Mutation study of a minibinder against a Kordia peptidase C39-like domain

The target was the peptidase C39-like domain-containing protein from Kordia, possibly a single domain of it.

Target sequence: MVNTICLQKAVDWTTAWRAQGGTFTDHEDLKGFLIPLADLKEVIAEPGVANIRAYIGVDDTDGHQPHLVIVGVNAEGEDIIYKAAGEGCEDSDGSVNTGLYDFSQPCPTTCDTSSPLYGLKK

Starting binder sequence: GKMEMSVAAELDKEKGTLTVYPLIEEGDEDEFEFNEESPKEALENVKKNAGDSEEDKMIVKAAAAIISVMAEMMKNFIKEKKKEKKKKKKKNN

This is the structural model for those sequences.
Amino acid sequence: MVNTICLQKAVDWTTAWRAQGGTFTDHEDLKGFLIPLADLKEVIAEPGVANIRAYIGVDDTDGHQPHLVIVGVNAEGEDIIYKAAGEGCEDSDGSVNTGLYDFSQPCPTTCDTSSPLYGLKK
Amino acid sequence: GKMEMSVAAELDKEKGTLTVYPLIEEGDEDEFEFNEESPKEALENVKKNAGDSEEDKMIVKAAAAIISVMAEMMKNFIKEKKKEKKKKKKKNN
């Protein structure tokens, strides 16, 4: 599970986002997010997922880097935080057992600089 | 007119990507306004490239969630810019 993150990290990121007023203070040049469909389809295919929810976060340990935390949502409207019952973040083989994903790619630095949508203004 | 901010989105099934991004249309005033119709327009743009499969319907639902989050971020940015302008006027007086 390459793109999964532990619950505490997701909480830290989303908490920091709210603490800075729900806007970017250091990454005002953010031009968008790229969401790979292959990764999104894997979340969609997880048992019990009826919807997808996204949370904005910032990483205070890495220059307030913007992130999207993506999670499957069940039919009752609840975030599906863990894939299996257990204690702690990692399974016995060291893989992260949450359903919390950080596979979106912000621009910058994942950009199509030839795109007419890349930060051009009149 | 004011500078107009819009949220936009594109689904490209050939490239295997969903992209959600802000658009800014330049104006001759030094103030921002958010295009409240843009979240709906962005989602319709995603839908026109989506098929009828259950997977594609879920991709559209995910796009709606991401568009909404981006729209809120842009509105908060505009609100903060208005506060900065009021602070500058107060300080200069």

Nothing here was measured; all structures and outcomes were computed predictions.

1. When Ala62 to Leu was put into the starting binder, the first reference, predicted affinity fell sharply. Ala62, on the binder's second helix, had packed against target Leu40 and Ile52, and the mutant could not be placed on the target with confidence. Leucine suits hydrophobic neighbours chemically, so the likely problem was too little room for a larger side chain. The mutation was dropped.

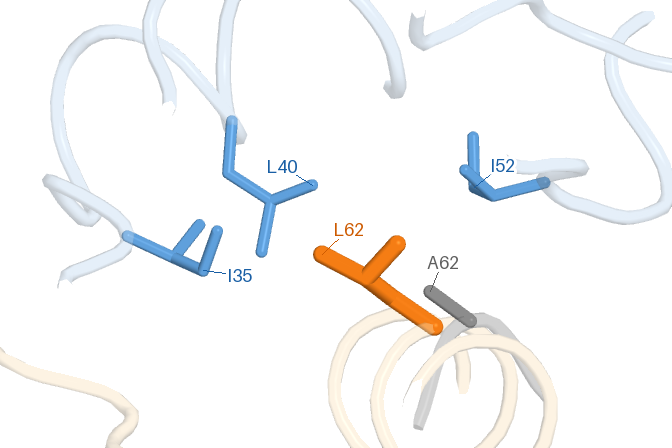
Binder Ala62 to Leu, with the old side chain in gray, the new one in orange, and target Ile35, Leu40 and Ile52 in blue. Throughout, dashed lines are the polar contacts of just the one model drawn; some don't hold up in repeat predictions, and the text doesn't count them.

2. Were the binder to take on Gly16 to Trp and Ile24 to Glu, the predicted result would be a large loss of binding. On the binder's second strand, Gly16 had made a backbone hydrogen bond with target Leu37, while Ile24 only grazed target Lys121. No reliable complex emerged. A bulky indole may have disturbed the backbone pairing, but the two effects could not be separated. Neither mutation was kept.

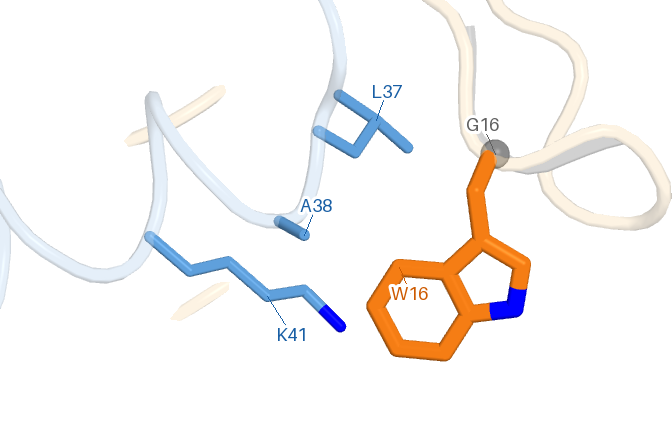
Binder Gly16 to Trp beside target Leu37, Ala38 and Lys41.

3. Mutation Ile59 to Thr, predicted affinity flag: far down. Ile59, on the binder's second helix, had rested against target Leu37, Leu40 and Lys41, and with threonine the binding mode became uncertain. Threonine keeps the branched shape but is smaller and polar, probably a poor match for the two leucines. The reference stayed as it was.

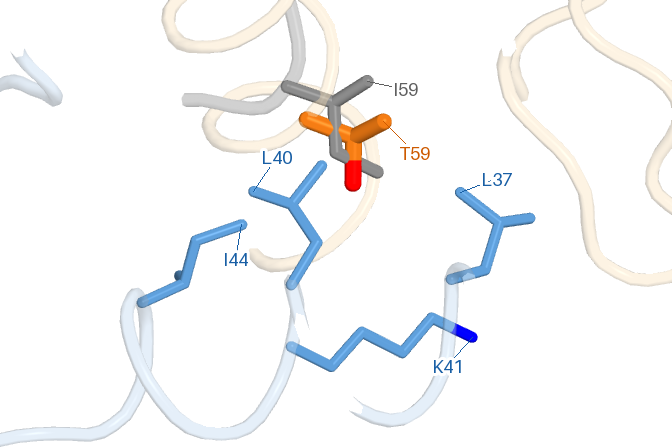
Binder Ile59 to Thr with target Leu37, Leu40, Lys41 and Ile44.

4. Given Ile24 to Gln and Glu72 to Asp, the model expected improved binding. Binder Ile24 had brushed target Lys121, and Gln24 only brushed target Leu120 and Lys121. Binder position 72, on the second helix, had no stable contact either way. Nearby, binder Met73 left target Ile56 and gained packing and a backbone hydrogen bond with target Thr23, while binder Asn76 settled against target Gly22. These indirect shifts may have helped, though neither mutation could be credited alone. This design became the reference.

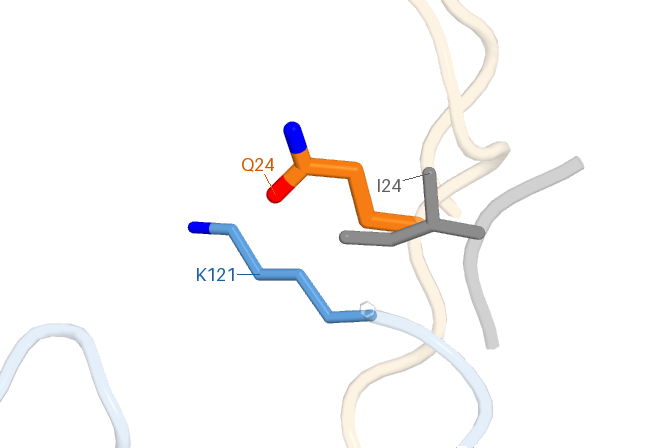
Binder Ile24 to Gln near target Lys121.

5. When Ile59 to Trp and Val69 to Met went into the binder, predicted affinity dropped steeply. Binder Ile59 had lain against target Leu37, Leu40 and Lys41, and binder Val69 against target Ala54 and Ile56. The model found no convincing arrangement for the mutant. Enlarging two packed side chains on one helix face plausibly crowded the interface, although either might have sufficed. Both mutations were discarded.

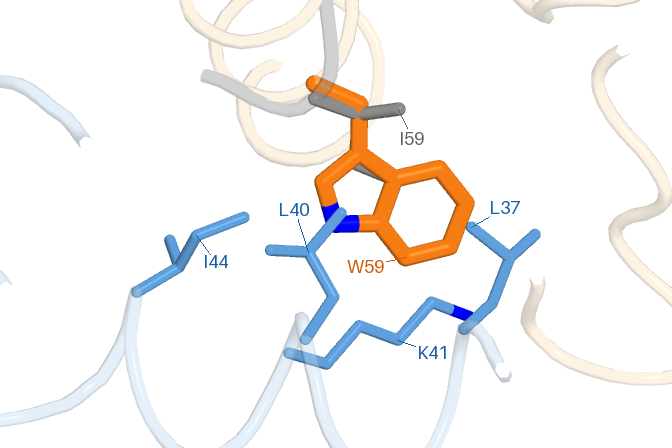
Binder Ile59 to Trp, laid onto the earlier design's pose, with target Leu37, Leu40, Lys41 and Ile44.

6. With Val20 to Asp and Lys61 to Tyr, the predicted result was a severe loss of binding. Binder Val20 had paired through its backbone with target Phe33, whereas binder Lys61 only skimmed target Ala50 and Asn51. The new complex was too uncertain to read. Aspartate favors strands much less than valine and is costly to bury, making it the likelier cause, but it was not tested alone. The reference was retained.

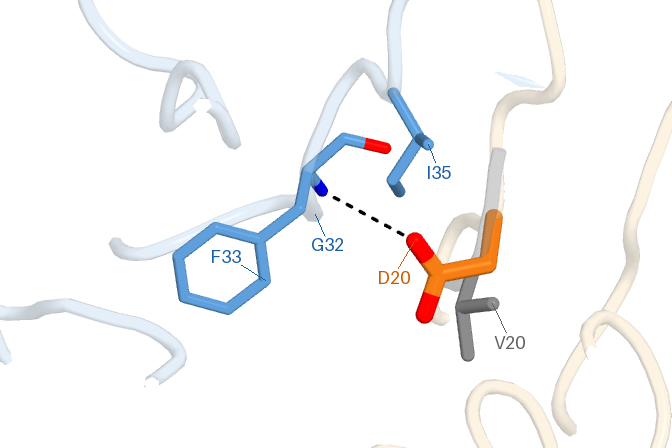
Binder Val20 to Asp beside target Gly32, Phe33 and Ile35.

7. Mutations Gln24 to Thr and Glu55 to Gln, predicted affinity flag: far down. Glu55, on the binder's second helix, had formed a salt bridge with target Lys41; neutral glutamine kept only the packing. Binder Thr24 lost the faint contact with target Leu120 and Lys121. Binder Met73 also moved from target Thr23 back to Ile56, and binder Val69 left target Ala54. The missing charge pair probably contributed, to an unknown degree. Neither mutation was carried forward.

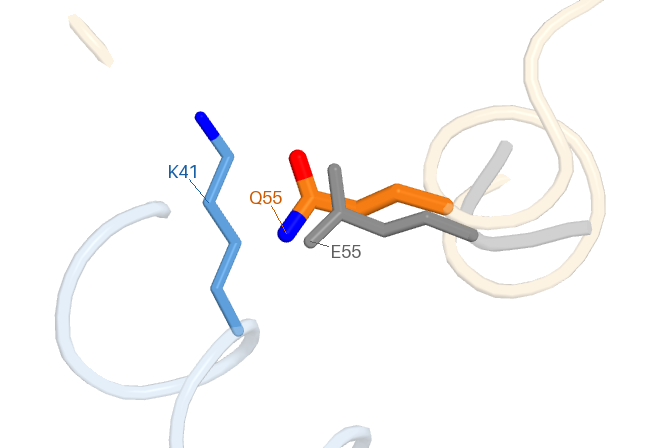
Binder Glu55 to Gln with target Lys41.

8. Given Lys15 to Arg and Glu55 to Leu, the model expected greatly diminished binding. Lys15, in a binder loop, had scarcely reached target Asp112, while binder Glu55 held the salt bridge to target Lys41. No dependable pose was obtained. Arginine preserves its position's charge and leucine does not, so suspicion fell mainly on position 55, without proof. The design was set aside.

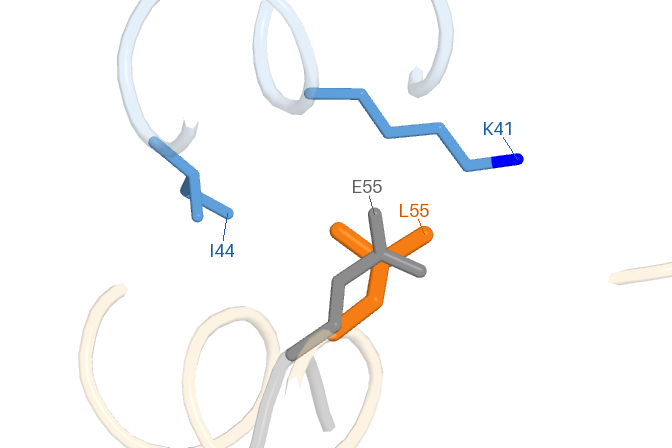
Binder Glu55 to Leu with target Lys41 and Ile44.

9. When Leu23 to Ile was put into the binder, predicted affinity held about level. In the reference, Leu23 on the binder's second strand made only glancing contact with target Leu117, and isoleucine made no consistent contact. Such a marginal interaction apparently cost little to lose. The reference kept leucine.

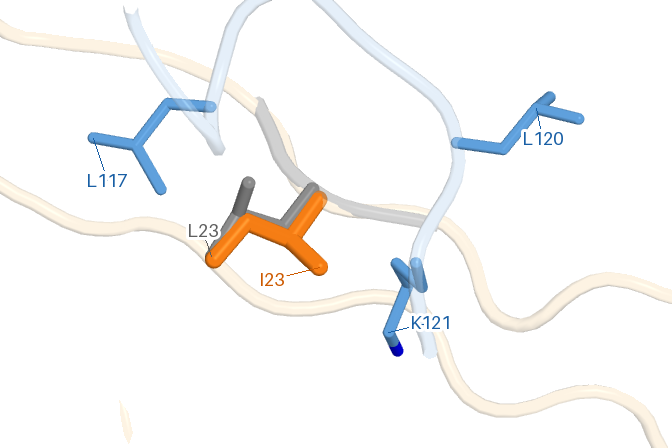
Binder Leu23 to Ile near target Leu117, Leu120 and Lys121.

10. Were the binder to take on Leu23 to Phe and Glu55 to Gln, the modelled result would be a loss of binding. Binder Phe23 packed against target Leu117, which leucine had only grazed. However, binder Gln55 again touched target Lys41 without a salt bridge, and binder Met73 lost its packing on target Thr23. The decline was milder than in design 7, perhaps because the ring compensated or because binder Gln24 remained. Neither mutation was adopted.

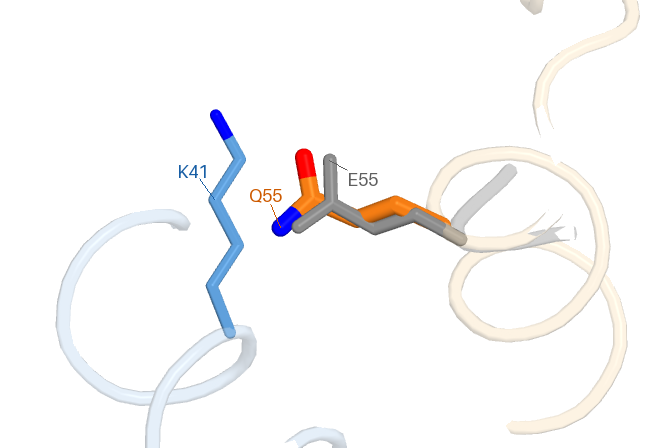
Binder Glu55 to Gln next to target Lys41.

11. Mutation Ile59 to Trp, predicted affinity flag: far down. Binder Ile59 had fitted against target Leu37, Leu40 and Lys41, and tryptophan left the binder without a trustworthy placement, even with binder Val69 intact. Since the smaller, polar threonine had also fared badly, the site seemed to need a medium-sized hydrophobic side chain. Isoleucine stayed.

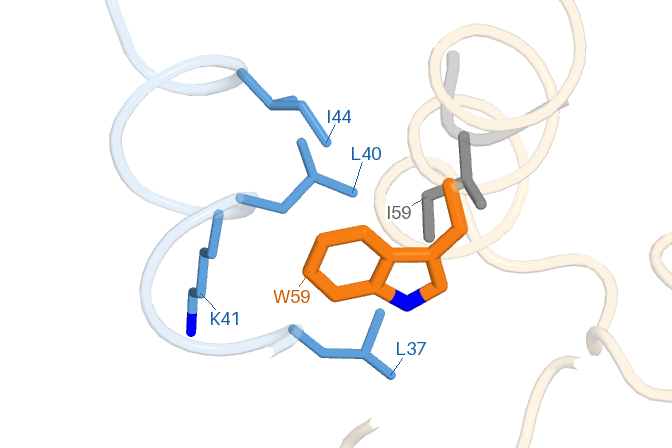
Binder Ile59 to Trp among target Leu37, Leu40, Lys41 and Ile44.

12. Given Glu26 to Tyr, the model expected essentially unaltered binding. Glu26, in a binder loop, had leaned on target Leu120. Tyrosine found no lasting partner, while binder Leu23 gained packing against target Leu117. Either these small changes cancelled or the loop contact mattered little. The reference was unchanged.

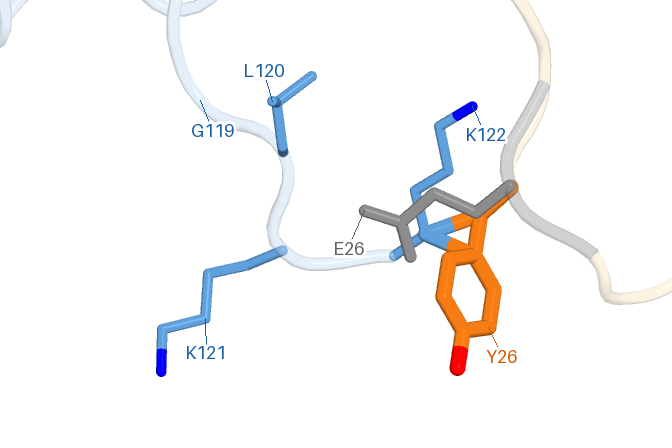
Binder Glu26 to Tyr near target Gly119, Leu120, Lys121 and Lys122.

13. When Leu18 to Ser and Tyr21 to His went into the binder's second strand, predicted affinity fell a long way. Binder Leu18 had both packed against target Ile35 and hydrogen-bonded to its backbone, and binder Tyr21 had rested on target Leu117. The model could not settle on a complex. Both replacements were smaller and more polar, and either may have weakened the strand's hydrophobic support. Both were dropped.

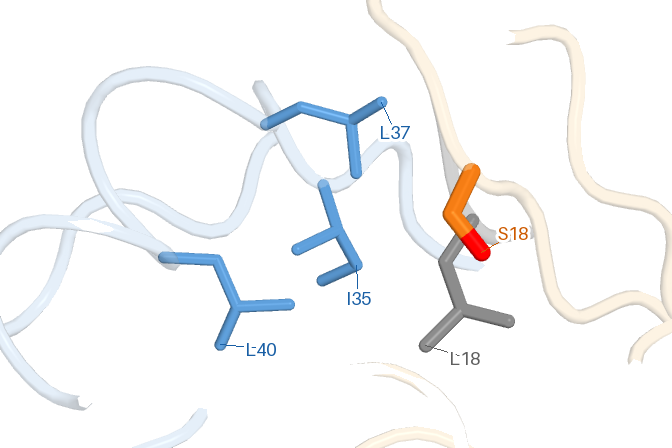
Binder Leu18 to Ser with target Ile35, Leu37 and Leu40.

14. With Ala62 to Arg, the predicted result was a large loss of binding. The methyl group of binder Ala62 had sat against target Leu40 and Ile52, and the long, charged replacement gave no credible bound structure. Together with the leucine in design 1, this suggested a tight space that tolerated neither hydrophobic nor charged bulk. Alanine was retained.

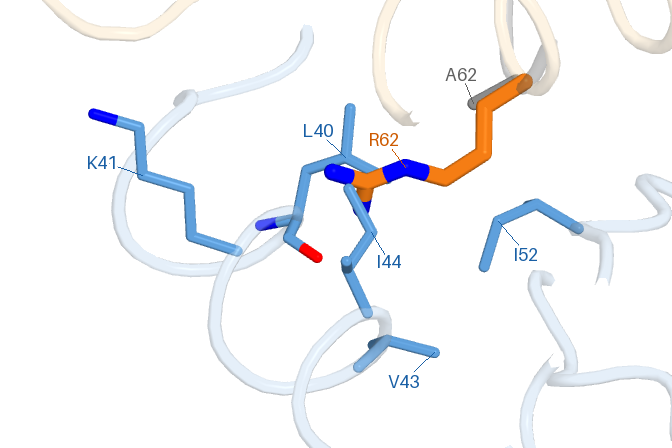
Binder Ala62 to Arg, laid onto the earlier design's pose, with target Leu40, Lys41, Val43, Ile44 and Ile52.

15. Mutation Glu31 to Asp, predicted affinity flag: far down. This position, on the binder's third strand, had no persistent target contact with either side chain. Even so, binder Met73 lost its hydrogen bond and packing with target Thr23 and picked up target Ile56, and binder Asn76 stopped packing against target Gly22. That reversed the shifts of design 4, but the contacts did not explain how shortening this residue caused it. The mutation was discarded.

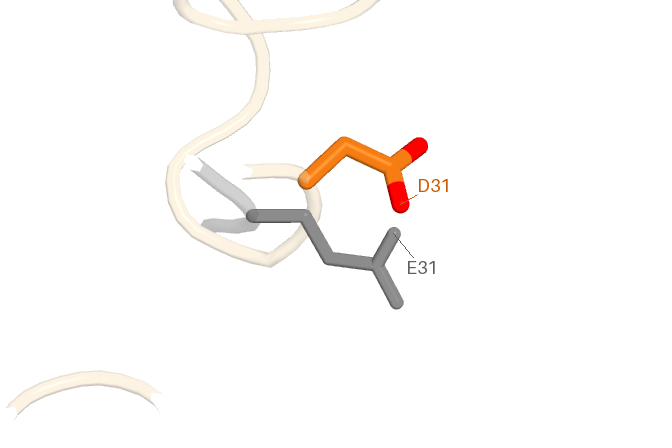
Binder Glu31 to Asp, with no target residue close enough to be drawn.

16. Given Pro22 to Leu, the model expected improved binding. Pro22, on the binder's second strand, had packed against target Lys31. Leucine kept that contact, reached target Leu30 and formed a backbone hydrogen bond with target Lys31. Proline lacks an amide hydrogen and restricts the backbone, so replacing it probably let the strand pairing extend. Binder Leu23 also gained packing on target Leu117, as did binder Met70 and Met73 on target Ile56, while binder Leu18 lost its packing on target Ile35. This design became the reference.

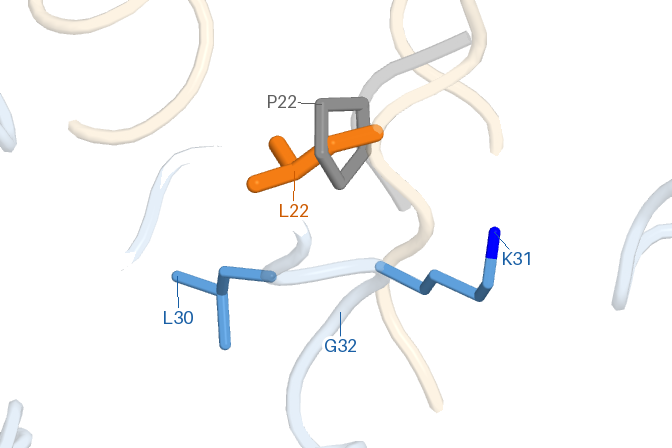
Binder Pro22 to Leu beside target Leu30, Lys31 and Gly32.

17. When Ser6 to Gly and Glu44 to Ala were put into the binder, predicted affinity stayed about the same. These positions, on the binder's first strand and first helix, had no regular target contact before or after. Binder Leu23, Ile66 and Val69 lost packing against target Leu117, Leu68 and Ala54, respectively, apparently at little cost. Neither mutation was kept.

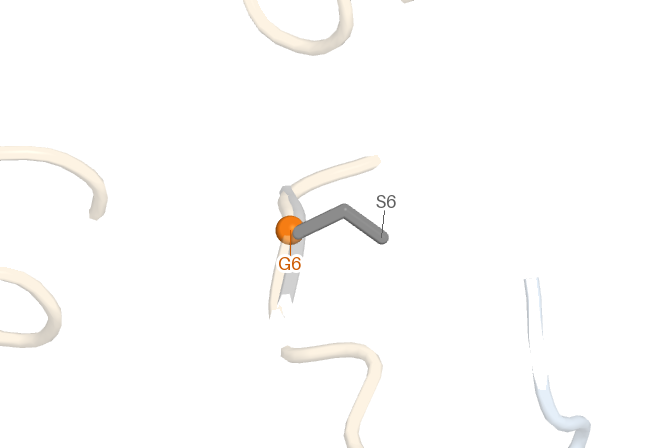
Binder Ser6 to Gly, with no target residue near enough to show.

18. Were the binder to take on Thr17 to Tyr and Leu22 to Pro, the predicted result would be weaker binding. On the binder's second strand, Tyr17 kept threonine's contact with target Leu34 and added target Pro36. Binder Pro22 still touched target Lys31 but lost the backbone bond to it and the contact with target Leu30. Elsewhere, binder Leu18, Met58 and Lys61 gained contacts with target Ile35, Val49 and Ala50, respectively, while binder Leu23 and Met70 lost packing on target Leu117 and Ile56. In light of design 16, proline was the likely cause of the decline. The reference stood.

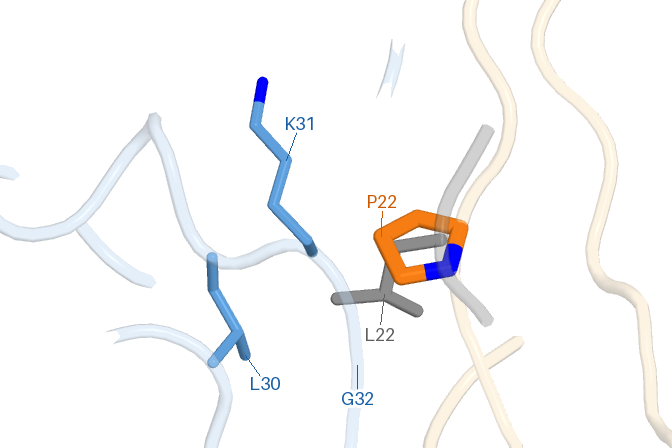
Binder Leu22 to Pro beside target Leu30, Lys31 and Gly32.

The best overall was design 16, carrying Pro22 to Leu, Ile24 to Gln and Glu72 to Asp. It was predicted to bind far better than the starting binder, with a confidently modelled interface.

Final binder sequence: GKMEMSVAAELDKEKGTLTVYLLQEEGDEDEFEFNEESPKEALENVKKNAGDSEEDKMIVKAAAAIISVMADMMKNFIKEKKKEKKKKKKKNN

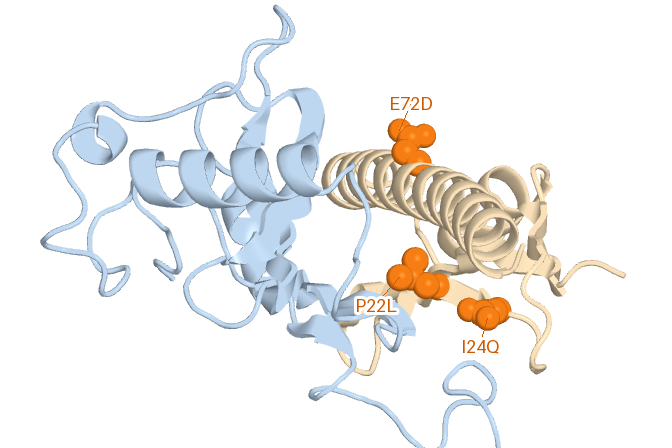
The whole final complex, with the target in pale blue, the binder in pale orange and the side chains that differ from the start as orange spheres.

The predictions favored a binder that met this target with a strand and a helix. Along the strand, binder Gly16, Leu18, Val20 and Leu22 made backbone hydrogen bonds with target Leu37, Ile35, Phe33 and Lys31, respectively. Hydrophobic, strand-compatible side chains appeared to suit binder positions 18, 20 and 22, although only the preference for leucine over proline at 22 was isolated.

On the helix, the predictions favored a small residue at binder position 62 and a medium-sized hydrophobic one at 59, both against target Leu40. They also appeared to favor a negative charge at binder position 55, opposite target Lys41, though it was only ever mutated alongside another position. Binder Met58, Ile66, Val69, Met70 and Met73 continued the hydrophobic face across target Ile44, Ile35, Ala54, Phe33, Ile56 and Trp17. At the far end, binder Met73 and Asn76 hydrogen-bonded to target Thr23 and Gly22, and binder Lys81 paired with target Glu28.

By these predictions, the binder changes to avoid were bulk at 62, a small polar or very large residue at 59, proline at 22 and, less certainly, loss of charge at 55, bulk at 16 or polar residues at 18 and 20. Binder positions 23 and 26 tolerated the single mutations tried, but Glu31 to Asp showed that even a conservative change away from the interface could sharply weaken predicted binding.